# A helical minibinder against a putative pre-16S rRNA nuclease

The target was a putative pre-16S rRNA nuclease from Candidatus Uhrbacteria, possibly a single domain of it: MKLLGIDYGEKHIGLALGETEVGMAAPWKTVENRDEIIGTVSEEEVGMIVVGLPLTLKGEEGPQAQEVRGFVEDLKKKITVPIETIDERLTSQLADRFAAAYGHQFDRDAVSAAAILQTFLDRKKV

The starting design was an 86-residue minibinder: NEIIDMLLDILDTKQKTYKKIKEEDDDDDDEDEVILELIKVMKAELEEMMGRGGNPKDRKPLEFMLTMLEREERQMEERIRRRRAQ

Predicted structure:
């Protein structure tokens, strides 16, 4: 099953692709418009979306997390695939690894999306 | 996950080689072309690993990474074409 990882921002949205059978994610691209995500889900036959949730250091939902929640609710109105969130505090070590491996080729947002998706894949494998 | 760690280490090493070459060559106009060359080198290394008949469990991660590098290559070629059309 193909997965789409998302690092949502108001101006830039990072995208990553992964596969459950492989257990691996990689950065894909950065887009500026959430409507591009809808086309991407159909064209790539994405079976699930994973969105990073930027909690505060105390684990609380601040303004950024609320923006992500709104984005997820809007996206649910337009697509039928499952959408899950994952706590971005869990992604820091993978984000550093992915930045080292991909930082010249990809914008920070796409690298972050890959770390988000890889963290989800690593947790699901058990 | 050992194969994922190994693939990330290969990419990291190639990134460091790219950074060292760029520091020596101080030509800002060819950054995208250098990145495209790096992508091709990484693809060739992964293709060689697949051709040597390694561990069967590594085949799917290698194929996944090659597919992603091919997507990256096409995106960089498009970026270079757009820049040259200006």
């Amino acid at each position: 099953m193909k997965l789409l990882g998302i690092d949502y921002g108001e101006k830039h949205i990072g995208l990553a692709l992964g596969e459950t059978e492989v257990g691996m994610a990689a950065p894909w691209k950065t887009v500026e418009n959430r409507d591009e995500i809808i086309g991407t889900v159909s064209e790539e036959e994405v079976g699930m979306i994973v969105v990073g949730l930027p909690l505060t250091l105390k684990g609380e939902e601040g303004p950024q997390a609320q923006e992500v929640r709104g984005f997820v609710e809007d996206l649910k109105k337009k697509i039928t695939v499952p959408i899950e969130t994952i706590d971005e505090r869990l992604t820091s070590q993978l984000a550093d690894r992915f930045a080292a491996a991909y930082g010249h080729q990809f914008d920070r947002d796409a690298v972050s999306a890959a770390a988000i998706l890889q963290t989800f894949l690593d947790r699901k494998k058990v | 996950n050992e194969i994922i760690d190994m693939l990330l280490d290969i990419l990291d090493t190639k990134q460091k080689t790219y950074k060292k070459i760029k520091e020596e060559d101080d030509d800002d106009d060819d950054e995208d072309e250098v990145i495209l060359e790096l992508i091709k080198v990484m693809k060739a290394e992964l293709e060689e690993m697949m051709g040597r008949g390694g561990n069967p469990k590594d085949r799917k991660p290698l194929e996944f990474m090659l597919t992603m590098l091919e997507r990256e290559e096409r995106q960089m070629e498009e970026r270079i074409r757009r820049r040259r059309a200006q």

The site combined strands and helices of the target. Binder helix 3 lay across the strands and a connecting loop, from target L17 to W28, while binder helix 1 ran along the helical stretch from target R97 to Q105. All structures and binding effects described here were computed, and none was measured. Each step made one substitution in the binder and was compared with the parent sequence, the best design up to that point.

## Helix 3 near target Q105 and E44

The first step, L69K in helix 3, was predicted to come out ahead of the starting design. The leucine had made no steady contact with the target, whereas the lysine hydrogen-bonded to target Q105. Nearby, binder Q15 and E72 let go of Q105, and Q15 moved its backbone hydrogen bond from target A101 to A100. A long polar side chain probably suited the glutamine better, though the rearrangement may also have contributed. K69 was carried forward.

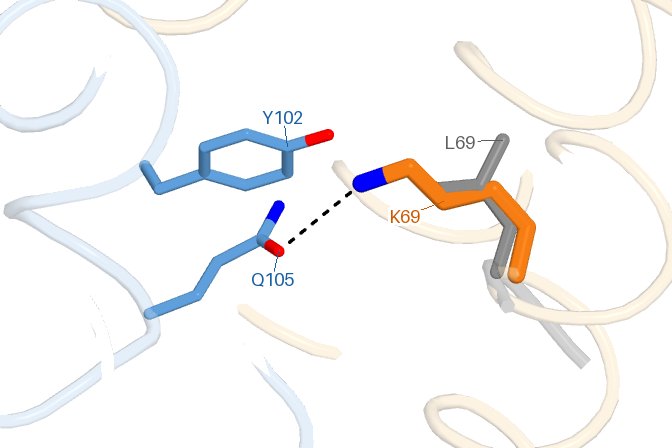
L69K beside target Y102 and Q105, with the old side chain in gray, the new one in orange and target residues in blue. Here and below, any dashes link polar atoms that lie close in one sampled model; the text counts only contacts that most of the models share.

The next substitution was E72F, further along helix 3, and the computed effect was to impair binding. The glutamate had rested against target F106; the phenylalanine kept that contact and reached target P27, while binder P61 picked up target M24. Added packing does not explain a loss, but this position may prefer a polar group. E72 stayed.

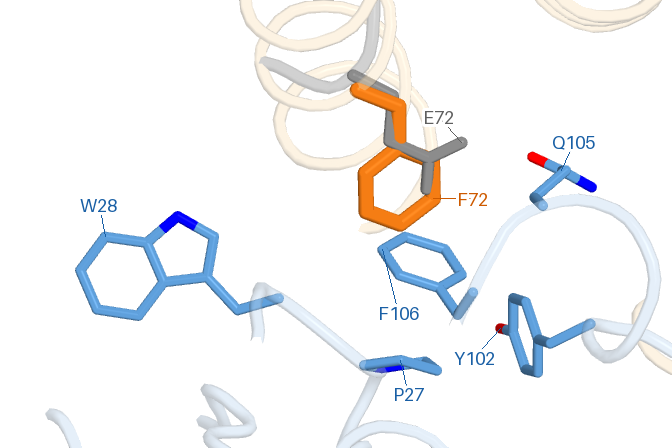
E72F with target P27, W28, Y102, Q105 and F106.

With R71Y, the modelled complex was looser than that of the parent sequence. The arginine had formed a salt bridge with target E44, despite lying near the like charge of target K2. The tyrosine hydrogen-bonded to E44 and packed against target W28. The ion pair was apparently worth more than these neutral contacts, even with K2 close by, and the arginine was retained.

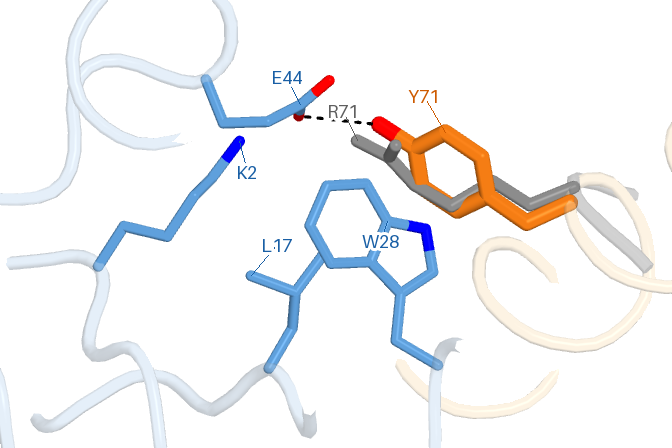
R71Y among target K2, L17, W28 and E44.

## The N terminus and helix 2

N1W, at the binder's N terminus, gave worse predicted binding than the parent sequence. The asparagine had only grazed target K125, while the tryptophan lay against target L94, Q118 and D122 and hydrogen-bonded to D122. The contacts alone do not account for the result; fixing a bulky ring at a mobile chain end may have cost more than it returned. The substitution was dropped.

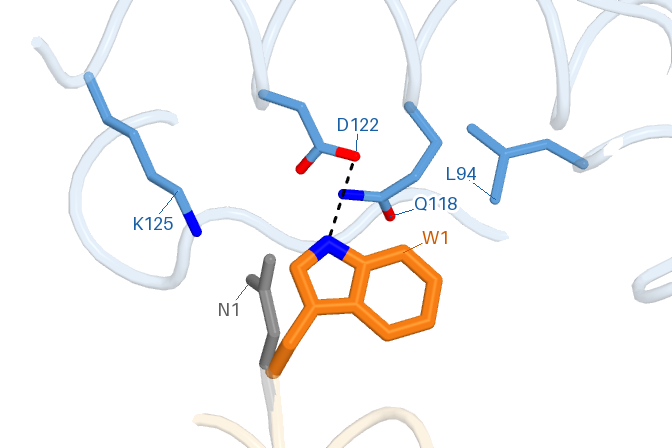
N1W with target L94, Q118, D122 and K125.

M42Q, in helix 2, left the binder's predicted hold on the target about the same. A glancing contact between the methionine and target Q105 became a hydrogen bond. Amides that pair at a surface must give up bonds to water, which may be why there was no net gain. M42 remained.

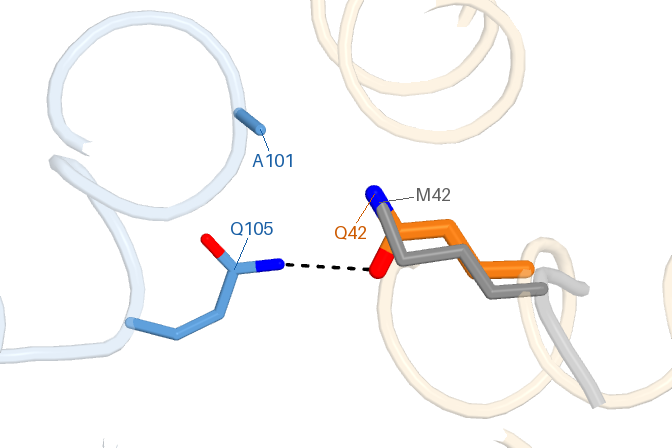
M42Q near target A101 and Q105.

## Helix 3 across the strands

M68A was expected to fall far behind the parent sequence. The methionine had packed against target L17, A26 and W28, a hydrophobic patch on the strands. With alanine there was no reliable model of the complex, so no new contacts could be described. Presumably a methyl group left too much of the patch unfilled, and the variant was set aside.

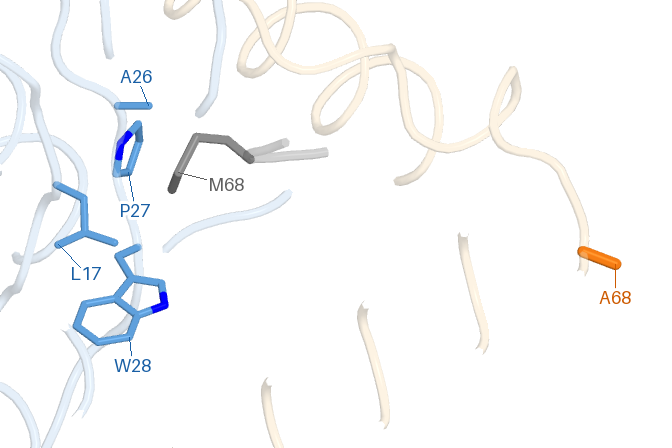
M68A, superposed on the earlier design's pose, with target L17, A26, P27 and W28.

The same position was then changed by M68I, which weakened predicted binding. The isoleucine still touched target A26 but lost L17 and W28. Together with the alanine result, this suggested that hydrophobicity was not enough, and that the patch needed the reach and flexibility of an unbranched chain. M68 was kept.

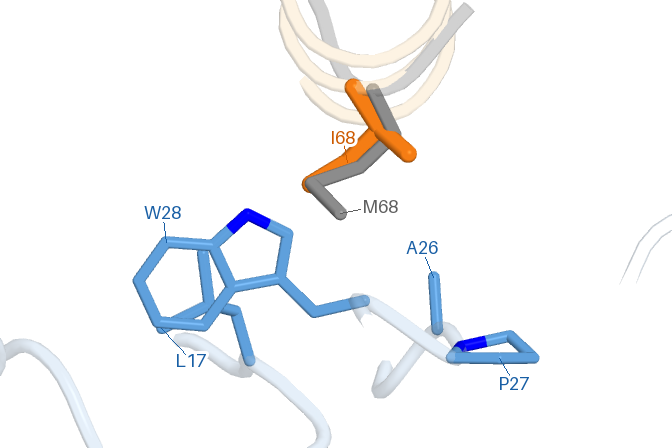
M68I facing target L17, A26, P27 and W28.

One helical turn earlier, F64G gave a complex predicted to be far looser. The phenylalanine had spread over target G18, E19, V22, M24, A25 and A26, where small residues leave room for a flat ring. The glycine variant could not be placed on the target with confidence. Losing the ring probably removed an anchor, and glycine may also have destabilized the helix. F64 stayed in place.

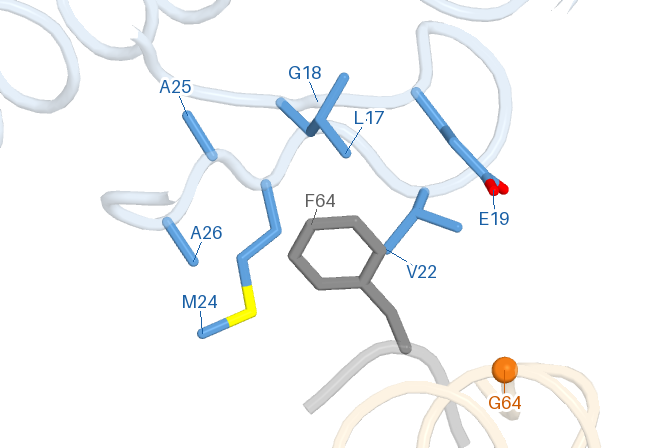
F64G, superposed on the earlier design's pose, with target L17, G18, E19, V22, M24, A25 and A26.

## Helix 1 along the target's helical face

For L8E, the predicted binding was worse than for the parent sequence. The leucine had nestled against target R97, A101 and Y102. The glutamate traded that packing for a salt bridge to R97, and binder D5 lost both its salt bridge and its backbone hydrogen bond to that arginine. Binder I4 also left target M24, and new contacts from binder I3 to M24 and K60 to target E21 did not compensate. In effect, the acid seemed to displace an existing ion pair while giving up a nonpolar contact. It was not adopted.

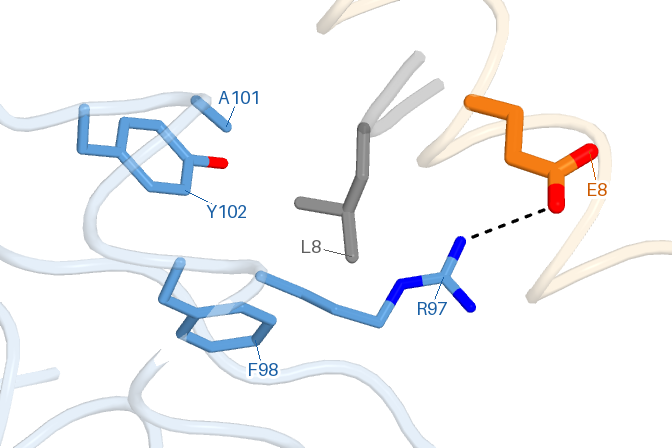
L8E with target R97, F98, A101 and Y102.

With I4Y, the modelled grip on the target was essentially unchanged. The isoleucine had packed against target M24; the tyrosine did so too, reached target F98 and Q118, and hydrogen-bonded to the backbone of target A25. Binder L7 lost M24, while binder P61 gained it and K60 paired with target E21. The larger footprint brought no evident benefit, and the parent sequence stood.

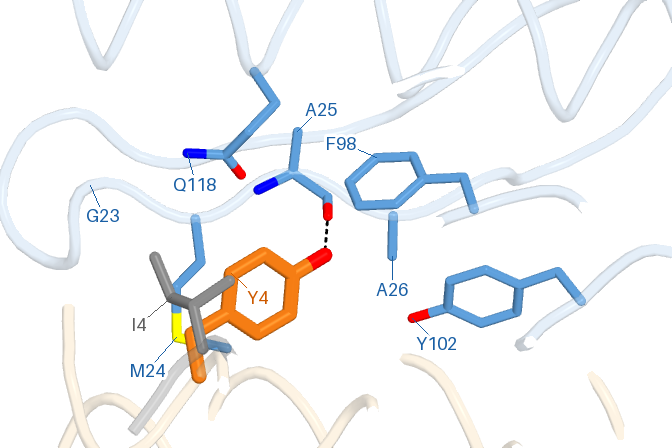
I4Y among target G23, M24, A25, A26, F98, Y102 and Q118.

D5E was predicted to finish level with the parent sequence. The glutamate preserved the salt bridge to target R97, though not the backbone hydrogen bond seen with aspartate. The charge therefore seemed to matter more than the length of the side chain. D5 was left as it was.

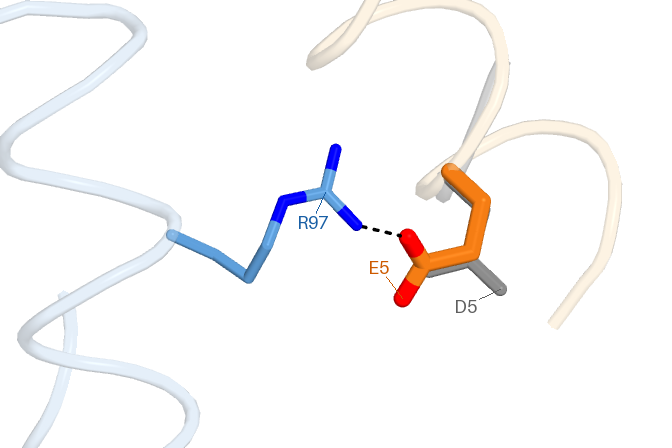
D5E beside target R97.

The next step introduced L11F, and computed binding was enhanced. Leucine and phenylalanine had the same partners, target A101 and Y102, and binder L7 lost its contact with target M24. With no new partner to credit, the likely explanation was a better fit, since a broad ring can cover an alanine and meet a tyrosine more fully. F11 joined K69 in the parent sequence.

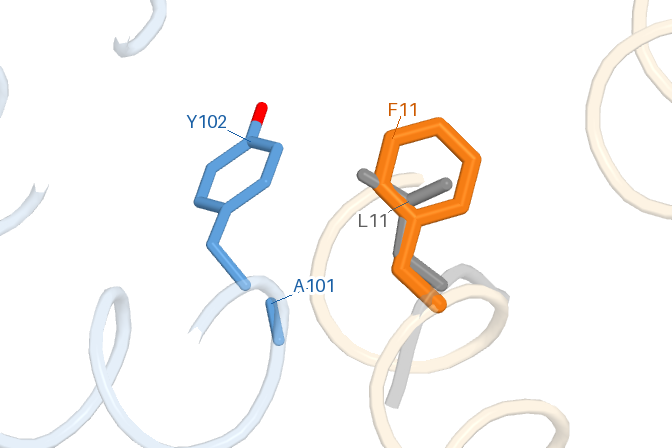
L11F against target A101 and Y102.

On that background, I4L gave a complex predicted to be tighter. The side chain shifted from target M24 to target Q118. That exchange does not obviously explain the gain, since tyrosine had also reached Q118 without benefit. Leucine is more at home in a helix than either isoleucine or tyrosine, which may have steadied the start of helix 1. L4 was carried forward.

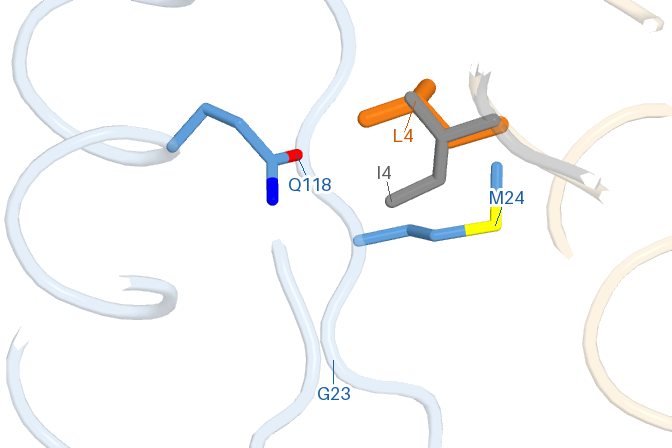
I4L with target G23, M24 and Q118.

## The rim of the interface

P61R, in helix 3, was equivalent to the parent sequence in predicted binding. Like the proline, the arginine packed against target V22 and M24. It added a hydrogen bond to the V22 backbone but brought a positive charge near target K125, and the two effects may have cancelled. Target Y102 meanwhile exchanged binder L8 for Q15 as a neighbor. The proline was retained.

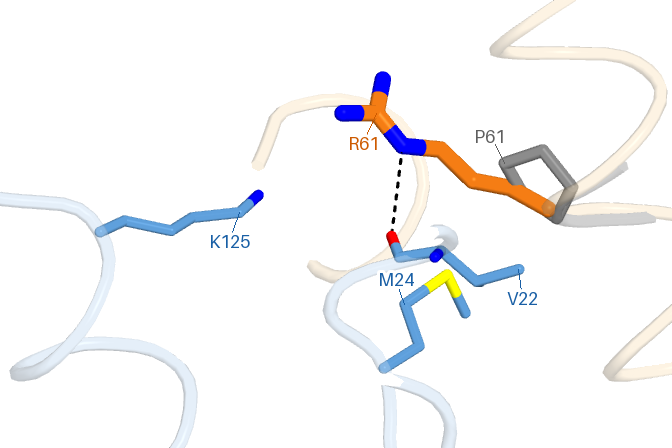
P61R with target V22, M24 and K125.

D12A, in helix 1, made no real difference to the predicted hold. Aspartate and alanine both rested on target A100, and binder K19 gained a contact with target H104. The carboxylate appeared to contribute little here, but with nothing gained, D12 stayed.

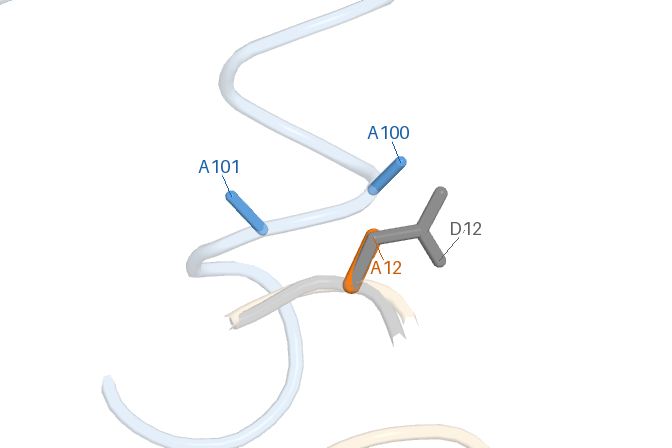
D12A next to target A100 and A101.

I3K, near the start of helix 1, was expected to trail the parent sequence. Both side chains merely brushed target M24, and the variant even gained contacts from binder L7 to M24 and from K60 to target E21. The interface offered no clear reason for the decline, and I3 was kept.

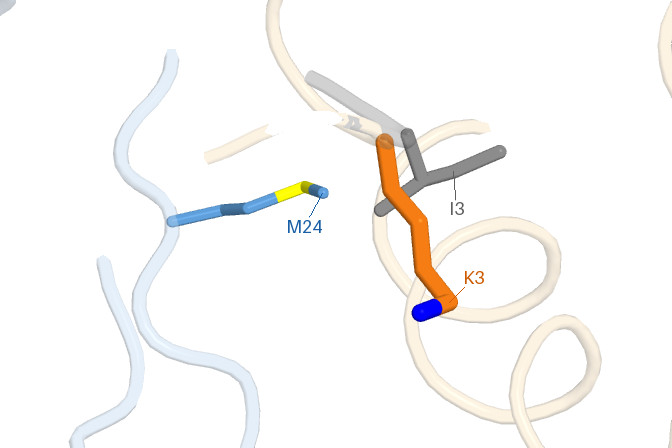
I3K near target M24.

Position 72 was changed again by E72N, with no net effect on computed binding. The asparagine kept the contact with target F106 and hydrogen-bonded to target Q105. Binder L4, K19 and I39 gained contacts with target M24, H104 and Q105, respectively. Set beside E72F, this suggested that the position favored a polar residue without needing a negative charge. The glutamate remained.

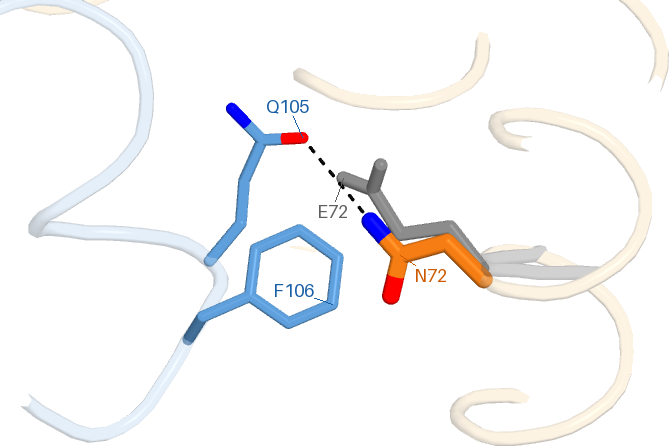
E72N with target Q105 and F106.

## The complex as a whole

The best design carried L69K, L11F and I4L: NEILDMLLDIFDTKQKTYKKIKEEDDDDDDEDEVILELIKVMKAELEEMMGRGGNPKDRKPLEFMLTMKEREERQMEERIRRRRAQ

It was predicted to bind far better than the starting design, and its interface was modelled with confidence. The hydrogen bond from binder K69 to target Q105 was not evident in this last model, so that explanation remained tentative.

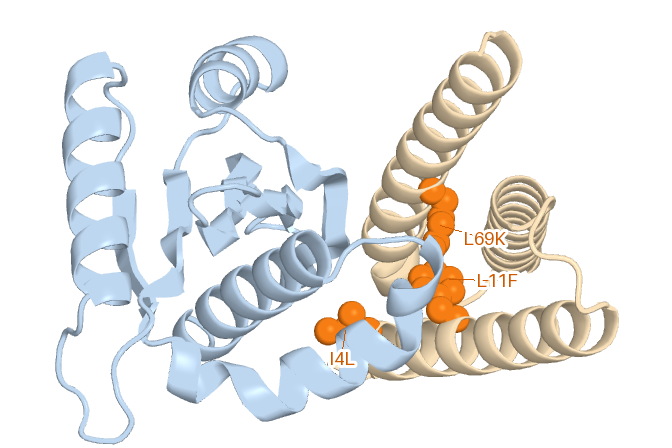
The final complex, with the target in pale blue, the binder in pale orange and the side chains that differ from the start as orange spheres.

## What the target wants from a binder

The predictions favored hydrophobic anchors on the strands: an aromatic ring at binder position 64 over target G18 to A26, and a long, flexible methionine at 68 spanning target L17, A26 and W28. On helix 1 they favored leucine at 8 and phenylalanine at 11 against target A101 and Y102, along with leucine at 4 near target Q118.

Around that core, they favored an acid at binder position 5 for target R97, arginine at 71 for target E44, lysine at 69 and a polar residue at 72. Positions 12, 42 and 61 tolerated the alternatives tried.

The predictions argued most strongly against truncating 64 or 68. They also disfavored isoleucine at 68, an acid at 8, lysine at 3, and aromatic rings at 1, 71 or 72. Extra contacts at the rim were a poor guide to predicted affinity, and the calculations favored keeping the hydrophobic patches filled and the existing salt bridges intact.